# Reading a Nanobody Interface, One Mutation at a Time

The target is an XRE family transcriptional regulator from Micrococcus, possibly a single domain of it. Proteins of this family typically bind DNA through a helix-turn-helix domain.

Target sequence: MDESEIKTALLAEIRAWMGRRQVNQSDMARHMGLTRSAVSRRMSGQQDFTFPELASIAGWLDITLAELFGPVVLQARRSPRTDMVGAGASGSLPRLDSNQQPFD

The binder is a nanobody, a single antibody domain that reaches its target mostly through three loops, CDR1, CDR2 and CDR3. Residues are numbered sequentially along each chain.

Starting nanobody: QVQLQESGGGLVQPGGSLRLSCAASGSISSSYKMGWYRQTPGNQRELVATIASNGEALYADSLKGRFTISRENAENTVYLQMNSLKPEDTAIYYCKYSIMVYGVVVESYWGQGTQVTVSS

Backbone model:
């Protein structure tokens, strides 16, 4: 994956966690001490989040950095064709699924 | 290693109130978050509320106004005050303790859960 694709996947992951926590961008703005428009620029990809801002988001959502970045990292390590082997089936090997693994 | 002791669940009529408590013991970190999640059969655990050791609280939007999370000063205990209870609040309520380092959750511990049943 290129840098643009990685950033897009990360923003999608943030949106997914916000949905699971039933919070919105106004809540994020309040937490981060940013204006609603500043949050919107970051969530649209017009401006990057800094790493401290990403860390703050994960803490706010009550998740680890591994939970925030893990799906993006796993997606970036795979080729699209690896995921598409077997006509889109993705459950043939443990490294092919995006499911949480037990903590070892 | 953190141990969590939940209490305060039970059966209550619609419109009633309950207060859940969760006490953390063991290797308590200087920075942490505690909170409540709930789970109904066949569904994933959903956020109810959290409170950080600095006092910052977060609520699921659907529960604002009815539920209040608080913690004791100098205590590692949090409370969830649940008012105006509805049958849809029936669930197992789990306490969660999250170790925070530089504002990041690095590890979490779960309680055994306490049942809340809202039924006439």
């Amino acid at each position: 994956m290129d840098e643009s694709e990685i950033k897009t996947a990360l923003l999608a992951e943030i949106r997914a966690w916000m949905g699971r926590r039933q919070v919105n961008q106004s809540d994020m703005a309040r937490h981060m001490g940013l204006t609603r428009s500043a949050v919107s620029r970051r969530m649209s990809g017009q401006q990057d989040f800094t790493f401290p801002e990403l860390a703050s988001i994960a803490g706010w959502l009550d998740i680890t950095l591994a939970e925030l970045f893990g799906p993006v990292v796993l997606q970036a390590r795979r080729s699209p064709r690896t995921d598409m082997v077997g006509a889109g089936a993705s459950g043939s090997l443990p490294r092919l699924d995006s499911n949480q693994q037990p903590f070892d | 290693q953190v141990q969590l002791q939940e209490s305060g669940g039970g059966l209550v009529q619609p419109g009633g109130s309950l207060r859940l408590s969760c006490a953390a013991s063991g290797s308590i970190s200087s920075s942490y978050k505690m909170g409540w999640y709930r789970q109904t059969p066949g569904n994933q655990r959903e956020l109810v509320a959290t409170i950080a050791s600095n006092g910052e609280a977060l609520y699921a939007d659907s529960l604002k106004g009815r539920f209040t999370i608080s913690r004791e000063n100098a205590e590692n205990t949090v409370y969830l005050q649940m008012n105006s209870l509805k049958p849809e609040d029936t669930a197992i309520y789990y306490c969660k303790y999250s170790i925070m380092v530089y504002g990041v959750v690095v590890e979490s511990y779960w309680g055994q859960g306490t049942q809340v049943t809202v039924s006439s």

Structures and outcomes alike are computed, not measured: each verdict on binding is a prediction that rests on how well a modelled interface scores.

How does the starting design sit? In the model, much of it gathers around the target's Asp62. Lys96 in CDR3 forms a salt bridge with that residue, Ser98 and the framework's Tyr37 hydrogen-bond to it, and Lys33 in CDR1 packs against it. Nearby, CDR3 lays Val104 on the target's Ala55 and Leu65, and Val105 on Asp62, Ile63 and Thr64. CDR2 brings Glu56 to His31 and Leu58 to Val23 and Trp60. Framework residues 60 to 62 line up along Gln22.

This design is the first "current lead". Each variant is built on the lead of its moment and replaces it only if it is predicted to bind better.

## 1. T50S

Thr50 sits in CDR2 and packs on the target's Asp62. The T50S mutation keeps the hydroxyl and removes a methyl group. I need a binder at least as good as the current lead. Does this variant clear that bar?

No, it is predicted to fall short, and the lead stays. The model gives Ser50 no placement it can trust, so the old contact cannot be counted on. The likely reason is size: serine has less surface to rest on Asp62.

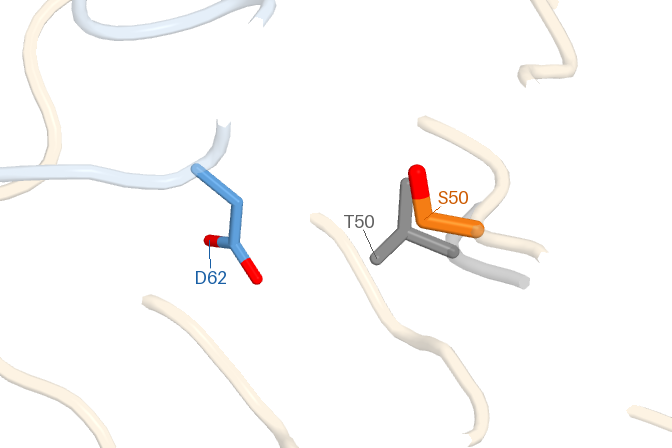
T50S in close-up, with the old side chain in gray, the new one in orange and the target's Asp62 in blue. These views use one predicted model apiece and draw its polar contacts as dashes; some don't hold up in repeat predictions, and the text doesn't count them.

## 2. K33M and G103L

Two mutations arrive together. Lys33, in CDR1, hydrogen-bonds to the backbone of the target's Gly59 and Trp60 and packs on Asp62. Gly103, in CDR3, only grazes Ala55 and Gly59. What is the binding outcome of K33M with G103L?

A predicted reduction; the lead is unchanged. Neither Met33 nor Leu103 settles into a reliable position. Methionine has no charge and cannot replace lysine's hydrogen bonds, which may explain part of the loss, but the pair cannot show how much belongs to each mutation.

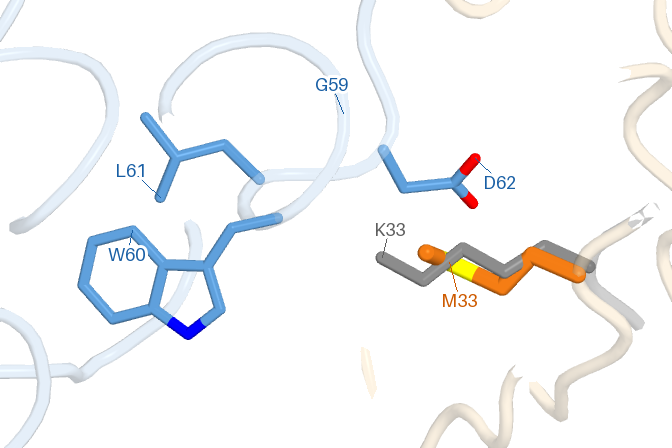
K33M in close-up, near the target's Gly59, Trp60, Leu61 and Asp62.

## 3. T50R and V105Q

Thr50 is back, still packing on Asp62, and this time it becomes arginine. Alongside it, Val105 in CDR3, which packs on the target's Asp62, Ile63 and Thr64, becomes glutamine. Could T50R and V105Q cost the binder some of its grip on the target?

Yes, the modelled grip loosens, and the lead holds its place. Neither new side chain has a dependable pose. Glutamine is polar where valine was greasy, a plausible handicap beside Ile63, though Arg50 may be just as responsible.

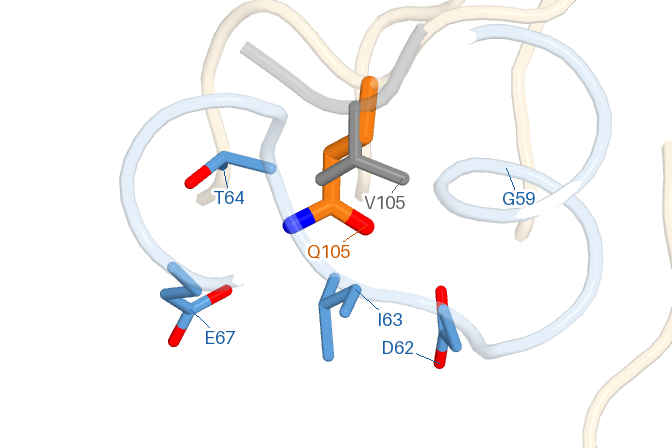
V105Q in close-up, near the target's Gly59, Asp62, Ile63 and Thr64.

## 4. V105A

Now Val105 changes alone. Alanine is still nonpolar, only smaller. Would the V105A variant bind the target better or worse than the current lead, in which Val105 covers Asp62, Ile63 and Thr64?

Worse, according to the prediction, so valine remains. Ala105 has no confidently modelled contacts. With polarity out of the question, lost bulk is the likely culprit: alanine offers less surface to those three residues.

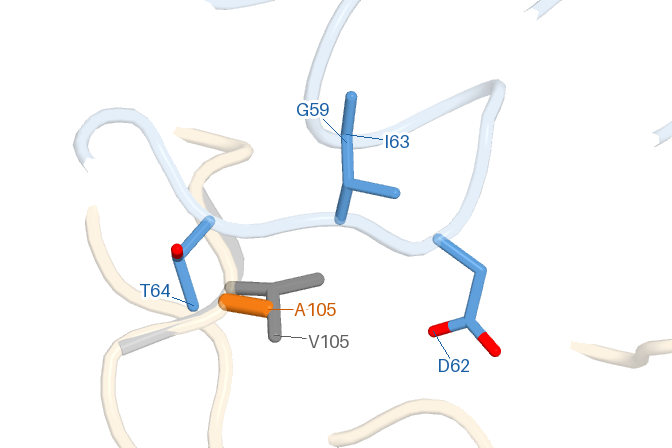
V105A laid onto the earlier design's pose, near the target's Gly59, Asp62, Ile63 and Thr64.

## 5. N54D

Asn54 lies in CDR2 but has no steady contact with the target. N54D swaps its neutral amide for a negatively charged carboxylate of similar size. Is this variant worse at binding than the current lead?

No, it is predicted to be better, and Asp54 is carried forward. Yet Asp54 touches the target no more steadily than Asn54 did. The one gain appears elsewhere, where the binder's Asp61 now also packs on the target's Gln22. These contacts don't really explain the improvement.

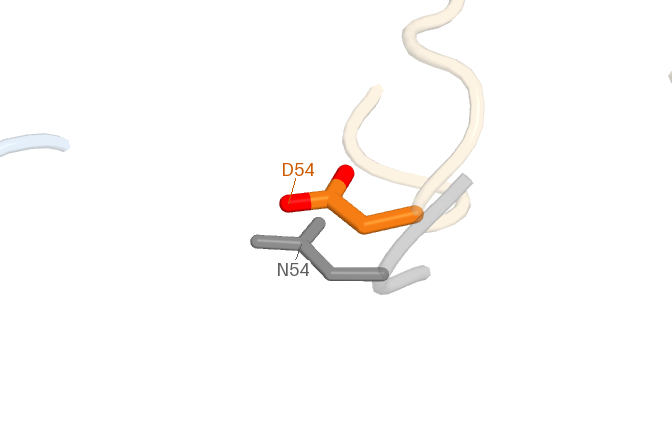
N54D in close-up, with no target residue near enough to be drawn.

## 6. V105Y and Y109E

With Asp54 in place, Val105 is tested again, this time as the much larger, aromatic tyrosine. Tyr109, further along CDR3 and without a steady target contact, becomes glutamate. Does the variant carrying V105Y and Y109E at least equal the current lead?

No, it falls far short in the prediction, and the lead stands. Neither new residue is placed with confidence. Tyrosine may simply be too big for the spot valine fills, but Y109E also introduces a charge, and the two effects cannot be separated.

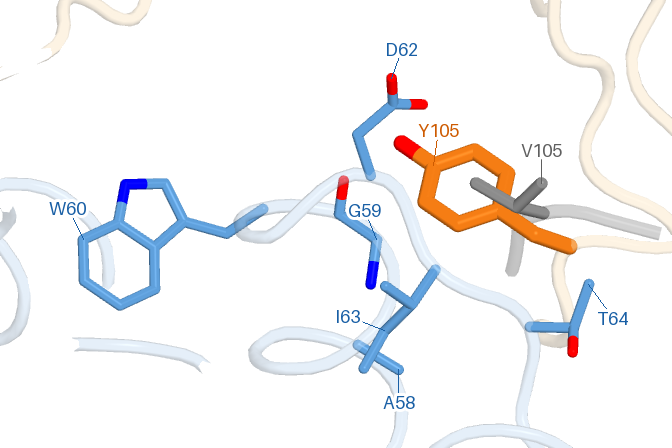
V105Y laid onto the earlier design's pose, near the target's Gly59, Asp62, Ile63 and Thr64.

## 7. S98A and V106A

Both of these mutations trim CDR3. Ser98 hydrogen-bonds to the target's Asp62, while Val106 makes only slight contact with Thr64. What happens to binding with S98A and V106A?

A reduction is expected, and the lead is kept. Neither alanine has a trustworthy pose. Alanine has no hydroxyl, so the side chain at 98 can no longer hydrogen-bond to Asp62. That probably matters, though the loss of bulk at 106 may contribute.

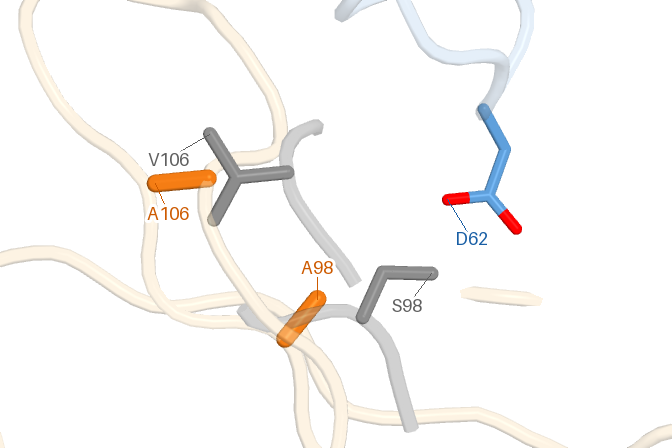
S98A and V106A in close-up, near the target's Asp62.

## 8. E56D

Glu56, in CDR2, hydrogen-bonds to the target's His31 and packs against it. E56D preserves the negative charge but shortens the side chain by one carbon. Could so small a change cost the binder some of its grip?

Yes, and the predicted loss is large; Glu56 stays. Asp56 has no reliable contact with His31 in the model. Since the charge is the same, length is the natural suspect: aspartate probably doesn't reach as well.

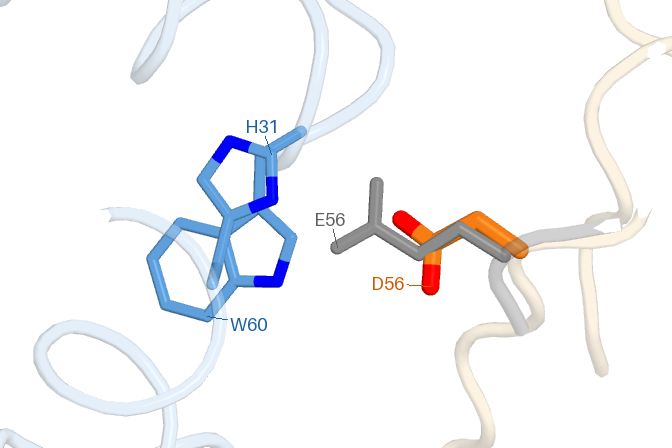
E56D in close-up, near the target's His31 and Trp60.

## 9. L58Y

Leu58, also in CDR2, packs on the target's Val23 and Trp60. L58Y puts an aromatic ring with a hydroxyl there instead. With a tryptophan so close, would this variant bind better or worse than the current lead?

Far worse, the model predicts, and leucine is retained. Tyr58 finds no confident position. An aromatic neighbor is evidently not enough; tyrosine's extra size, its polar hydroxyl, or both may suit this spot poorly.

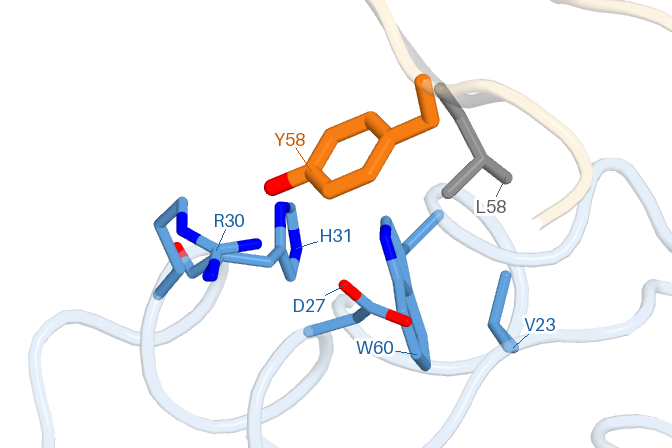
L58Y laid onto the earlier design's pose, near the target's Val23, Asp27, His31 and Trp60.

## 10. V104P

Val104, in CDR3, packs on the target's Ala55 and Leu65. V104P keeps the position nonpolar but brings in proline, which stiffens the backbone. Is the variant worse at binding than the current lead?

No, it is predicted to be better, and Pro104 joins the lead. It still packs on Ala55 and Leu65, and next door the backbone of Val105 now hydrogen-bonds with the backbone of Ile63. A stiffer loop may favor that added bond, though this is only an inference.

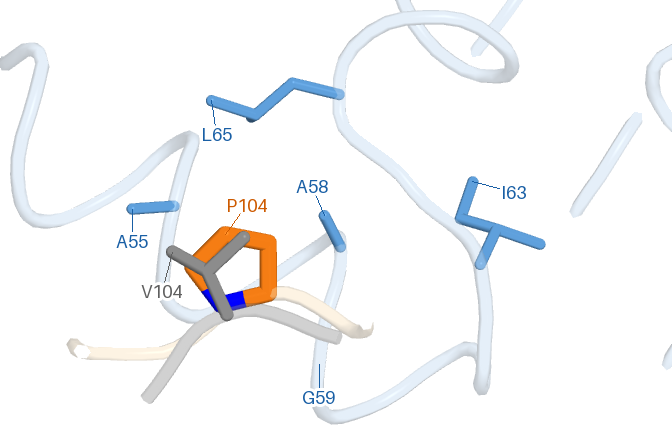
V104P in close-up, near the target's Ala55, Gly59, Ile63 and Leu65.

## 11. E56L and M100H

Glu56 still bonds to and packs on His31; E56L makes it greasy and uncharged. Met100, in CDR3, packs on the target's Gly59, and M100H makes it a polar ring. Does this double variant match the current lead or beat it?

Neither: it is predicted to be far weaker, and the lead survives. Both new side chains lack a dependable pose. Leucine cannot hydrogen-bond to His31 through its side chain, a likely part of the problem, but M100H could share the blame.

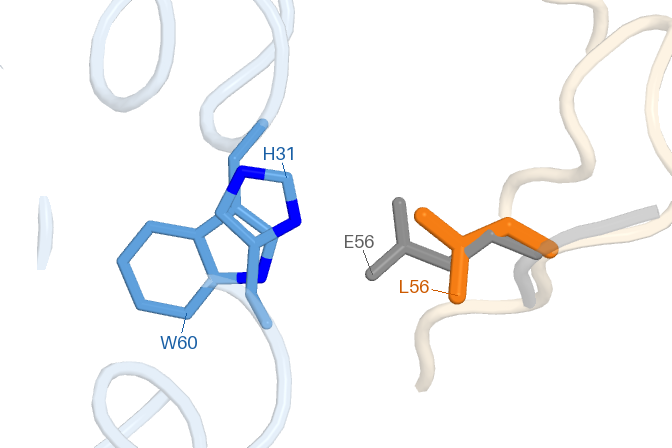
E56L laid onto the earlier design's pose, near the target's His31 and Trp60.

## 12. G103L

Gly103 lightly touches the target's Ala55 and Gly59. Leucine appeared here once before, with a partner; now it comes alone. What does G103L do to binding?

It brings a large predicted reduction, so glycine stays. Leu103 is not confidently placed. Glycine has no side chain, and leucine's bulk may be more than this close approach can accommodate.

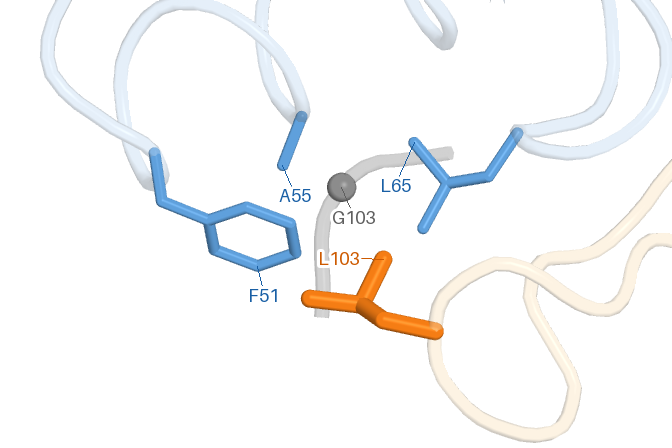
G103L laid onto the earlier design's pose, near the target's Phe51, Ala55 and Leu65.

## 13. K33L

Lys33 also returns without a partner. It still hydrogen-bonds to the backbone of Gly59 and Trp60 and packs on Asp62. Could K33L, which trades its charge for a greasy side chain, cost the binder some of its grip?

Yes, the grip is predicted to loosen severely, and lysine is kept. Leu33 has no trustworthy contacts. It can neither make lysine's hydrogen bonds nor offer a positive charge near the negative Asp62, which likely accounts for much of the loss.

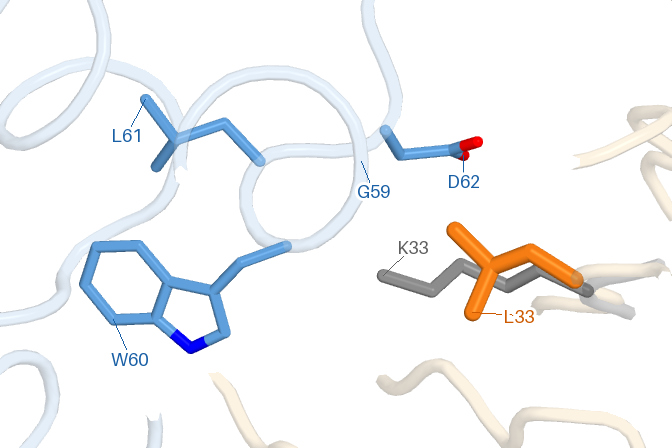
K33L laid onto the earlier design's pose, near the target's Gly59, Trp60, Leu61 and Asp62.

## 14. S108P

Ser108 is in CDR3 but makes no steady contact with the target. S108P introduces another proline into the loop. Would this variant bind better or worse than the current lead?

Much worse, by the model's estimate; serine remains. Pro108 has no confident pose, and since Ser108 had no steady contact to lose, the contacts don't explain the drop. Proline's rigidity may disturb the loop's shape.

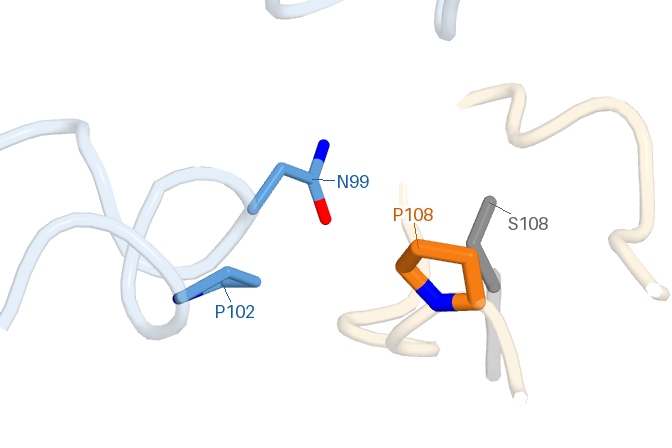
S108P in close-up, near the target's Asn99 and Pro102.

## 15. G103S

If leucine is large, what about serine, one of the smallest side chains? Gly103 again starts from its faint contact with Ala55 and Gly59. Is the G103S variant worse at binding than the current lead?

Yes, far worse in the prediction, and glycine keeps its place. Ser103 is not placed reliably. Even a small side chain seems costly here, which suggests that room is tight or that the loop relies on glycine's flexibility.

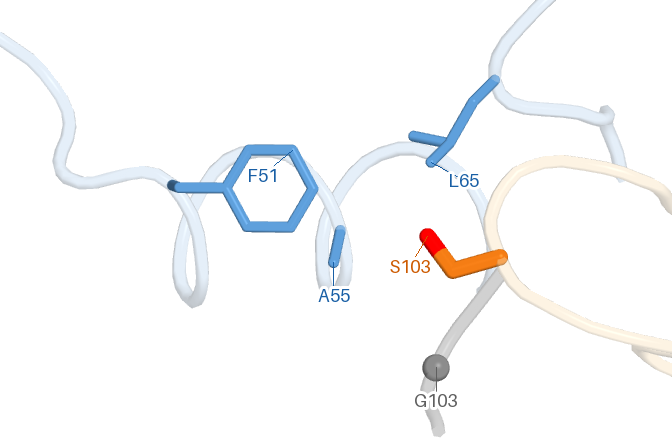
G103S laid onto the earlier design's pose, near the target's Phe51, Ala55 and Leu65.

## 16. P104F and S108T

Pro104, now part of the lead, packs on Ala55 and Leu65. P104F offers a larger, aromatic surface, while S108T adds a methyl group at a position without steady target contact. Does the pair give a binder at least as good as the current lead?

No, it is predicted to land well below, and proline stays. Neither Phe104 nor Thr108 has a confident pose. Phenylalanine may be too bulky against Ala55 and Leu65, but S108T cannot be cleared of a role.

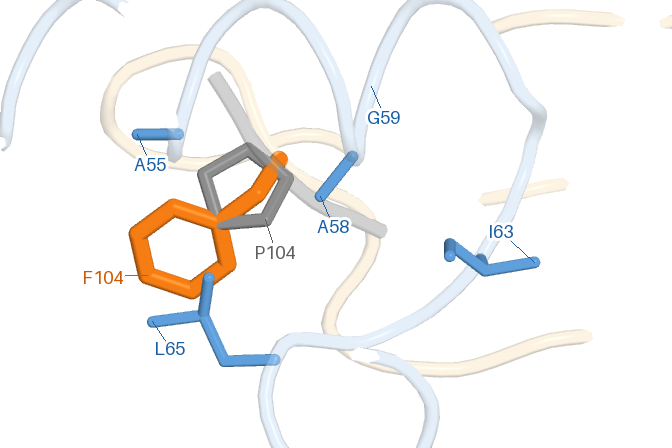
P104F in close-up, near the target's Ala55, Gly59, Ile63 and Leu65.

## 17. G103K

Gly103 changes once more, this time to a long, positively charged lysine. The starting point is the same light touch on Ala55 and Gly59. What is the outcome of G103K?

A large reduction, as modelled, leaving the lead as it was. Lys103 finds no dependable position. Greasy, small polar and charged side chains have now all been predicted to hurt here, so the shared problem is probably having a side chain at all.

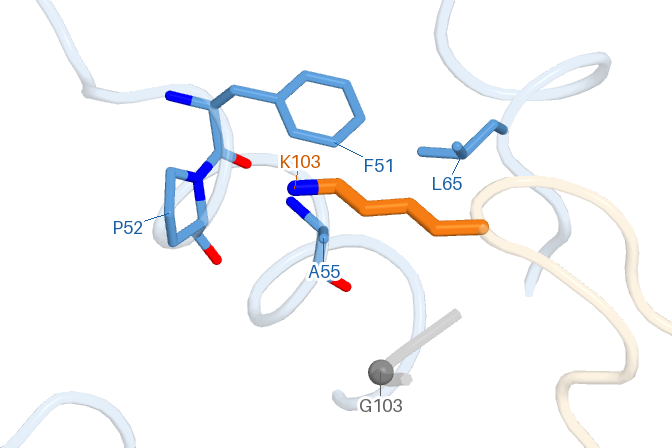
G103K laid onto the earlier design's pose, near the target's Phe51, Pro52, Ala55 and Leu65.

## 18. L58I and V101F

Leu58 still packs on Val23 and Trp60. L58I keeps its size and greasiness but moves the branch closer to the backbone. With it comes V101F in CDR3, at a position without steady target contact. Could these mutations cost the binder some of its grip?

No, the grip is predicted to tighten, and both are carried forward. Ile58 packs on Trp60 but no longer clearly on Val23, and Phe101 gains no steady contact. The contacts therefore don't explain the gain, and neither mutation can claim it alone.

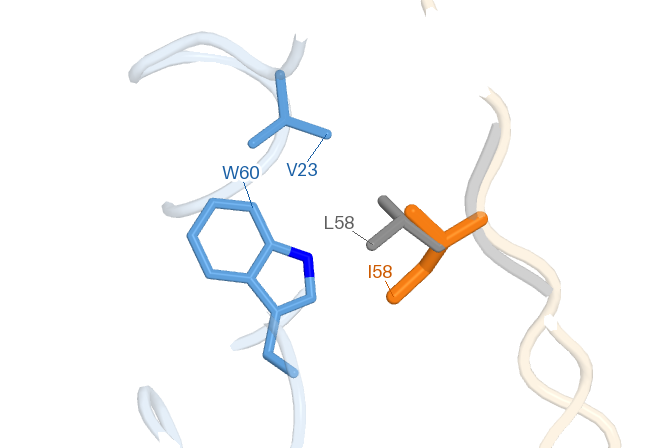
L58I in close-up, near the target's Val23 and Trp60.

## The final design

The overall best is the last lead, carrying N54D, L58I, V101F and V104P. It is predicted to bind far better than the starting design, with moderate confidence in its modelled interface.

Final nanobody: QVQLQESGGGLVQPGGSLRLSCAASGSISSSYKMGWYRQTPGNQRELVATIASDGEAIYADSLKGRFTISRENAENTVYLQMNSLKPEDTAIYYCKYSIMFYGPVVESYWGQGTQVTVSS

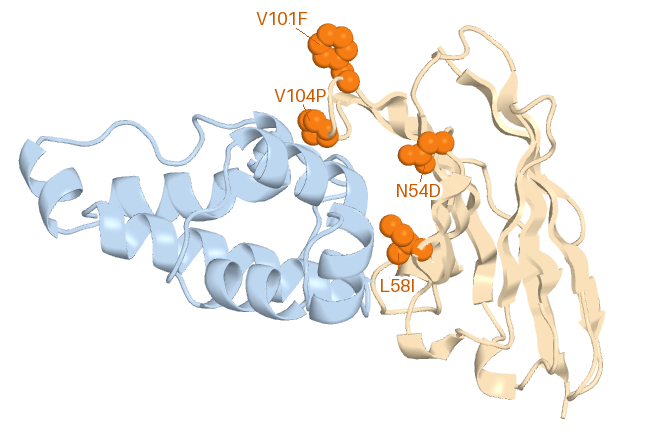
The whole final complex, with the target in pale blue, the binder in pale orange and the side chains that differ from the start as orange spheres.

## What this target wants from a binder

The predictions favor a binder that surrounds the target's Asp62 with partners. Position 33 wants lysine: both greasy replacements lose, one of them alone. Lys96 supplies a salt bridge and was never varied. Ser98 likely helps through its hydroxyl, though it was tested only alongside V106A. Threonine at 50 beats serine, and arginine there lost only in company.

Near His31, position 56 favors glutamate, with both its charge and its length. Against Trp60, position 58 favors a branched, greasy side chain such as leucine or isoleucine over tyrosine. The choice between those two remains open, because L58I came with V101F.

Along Ala55, Leu65 and Ile63, the predictions favor compact, nonpolar residues: proline at 104, and valine at 105, where alanine alone is too little and the larger tyrosine and polar glutamine lost in pairs. Position 103 should stay glycine, since every side chain tried there is predicted to hurt.

Finally, residues that don't touch the target still deserve care. N54D helps and S108P harms in the predictions, and the contacts explain neither.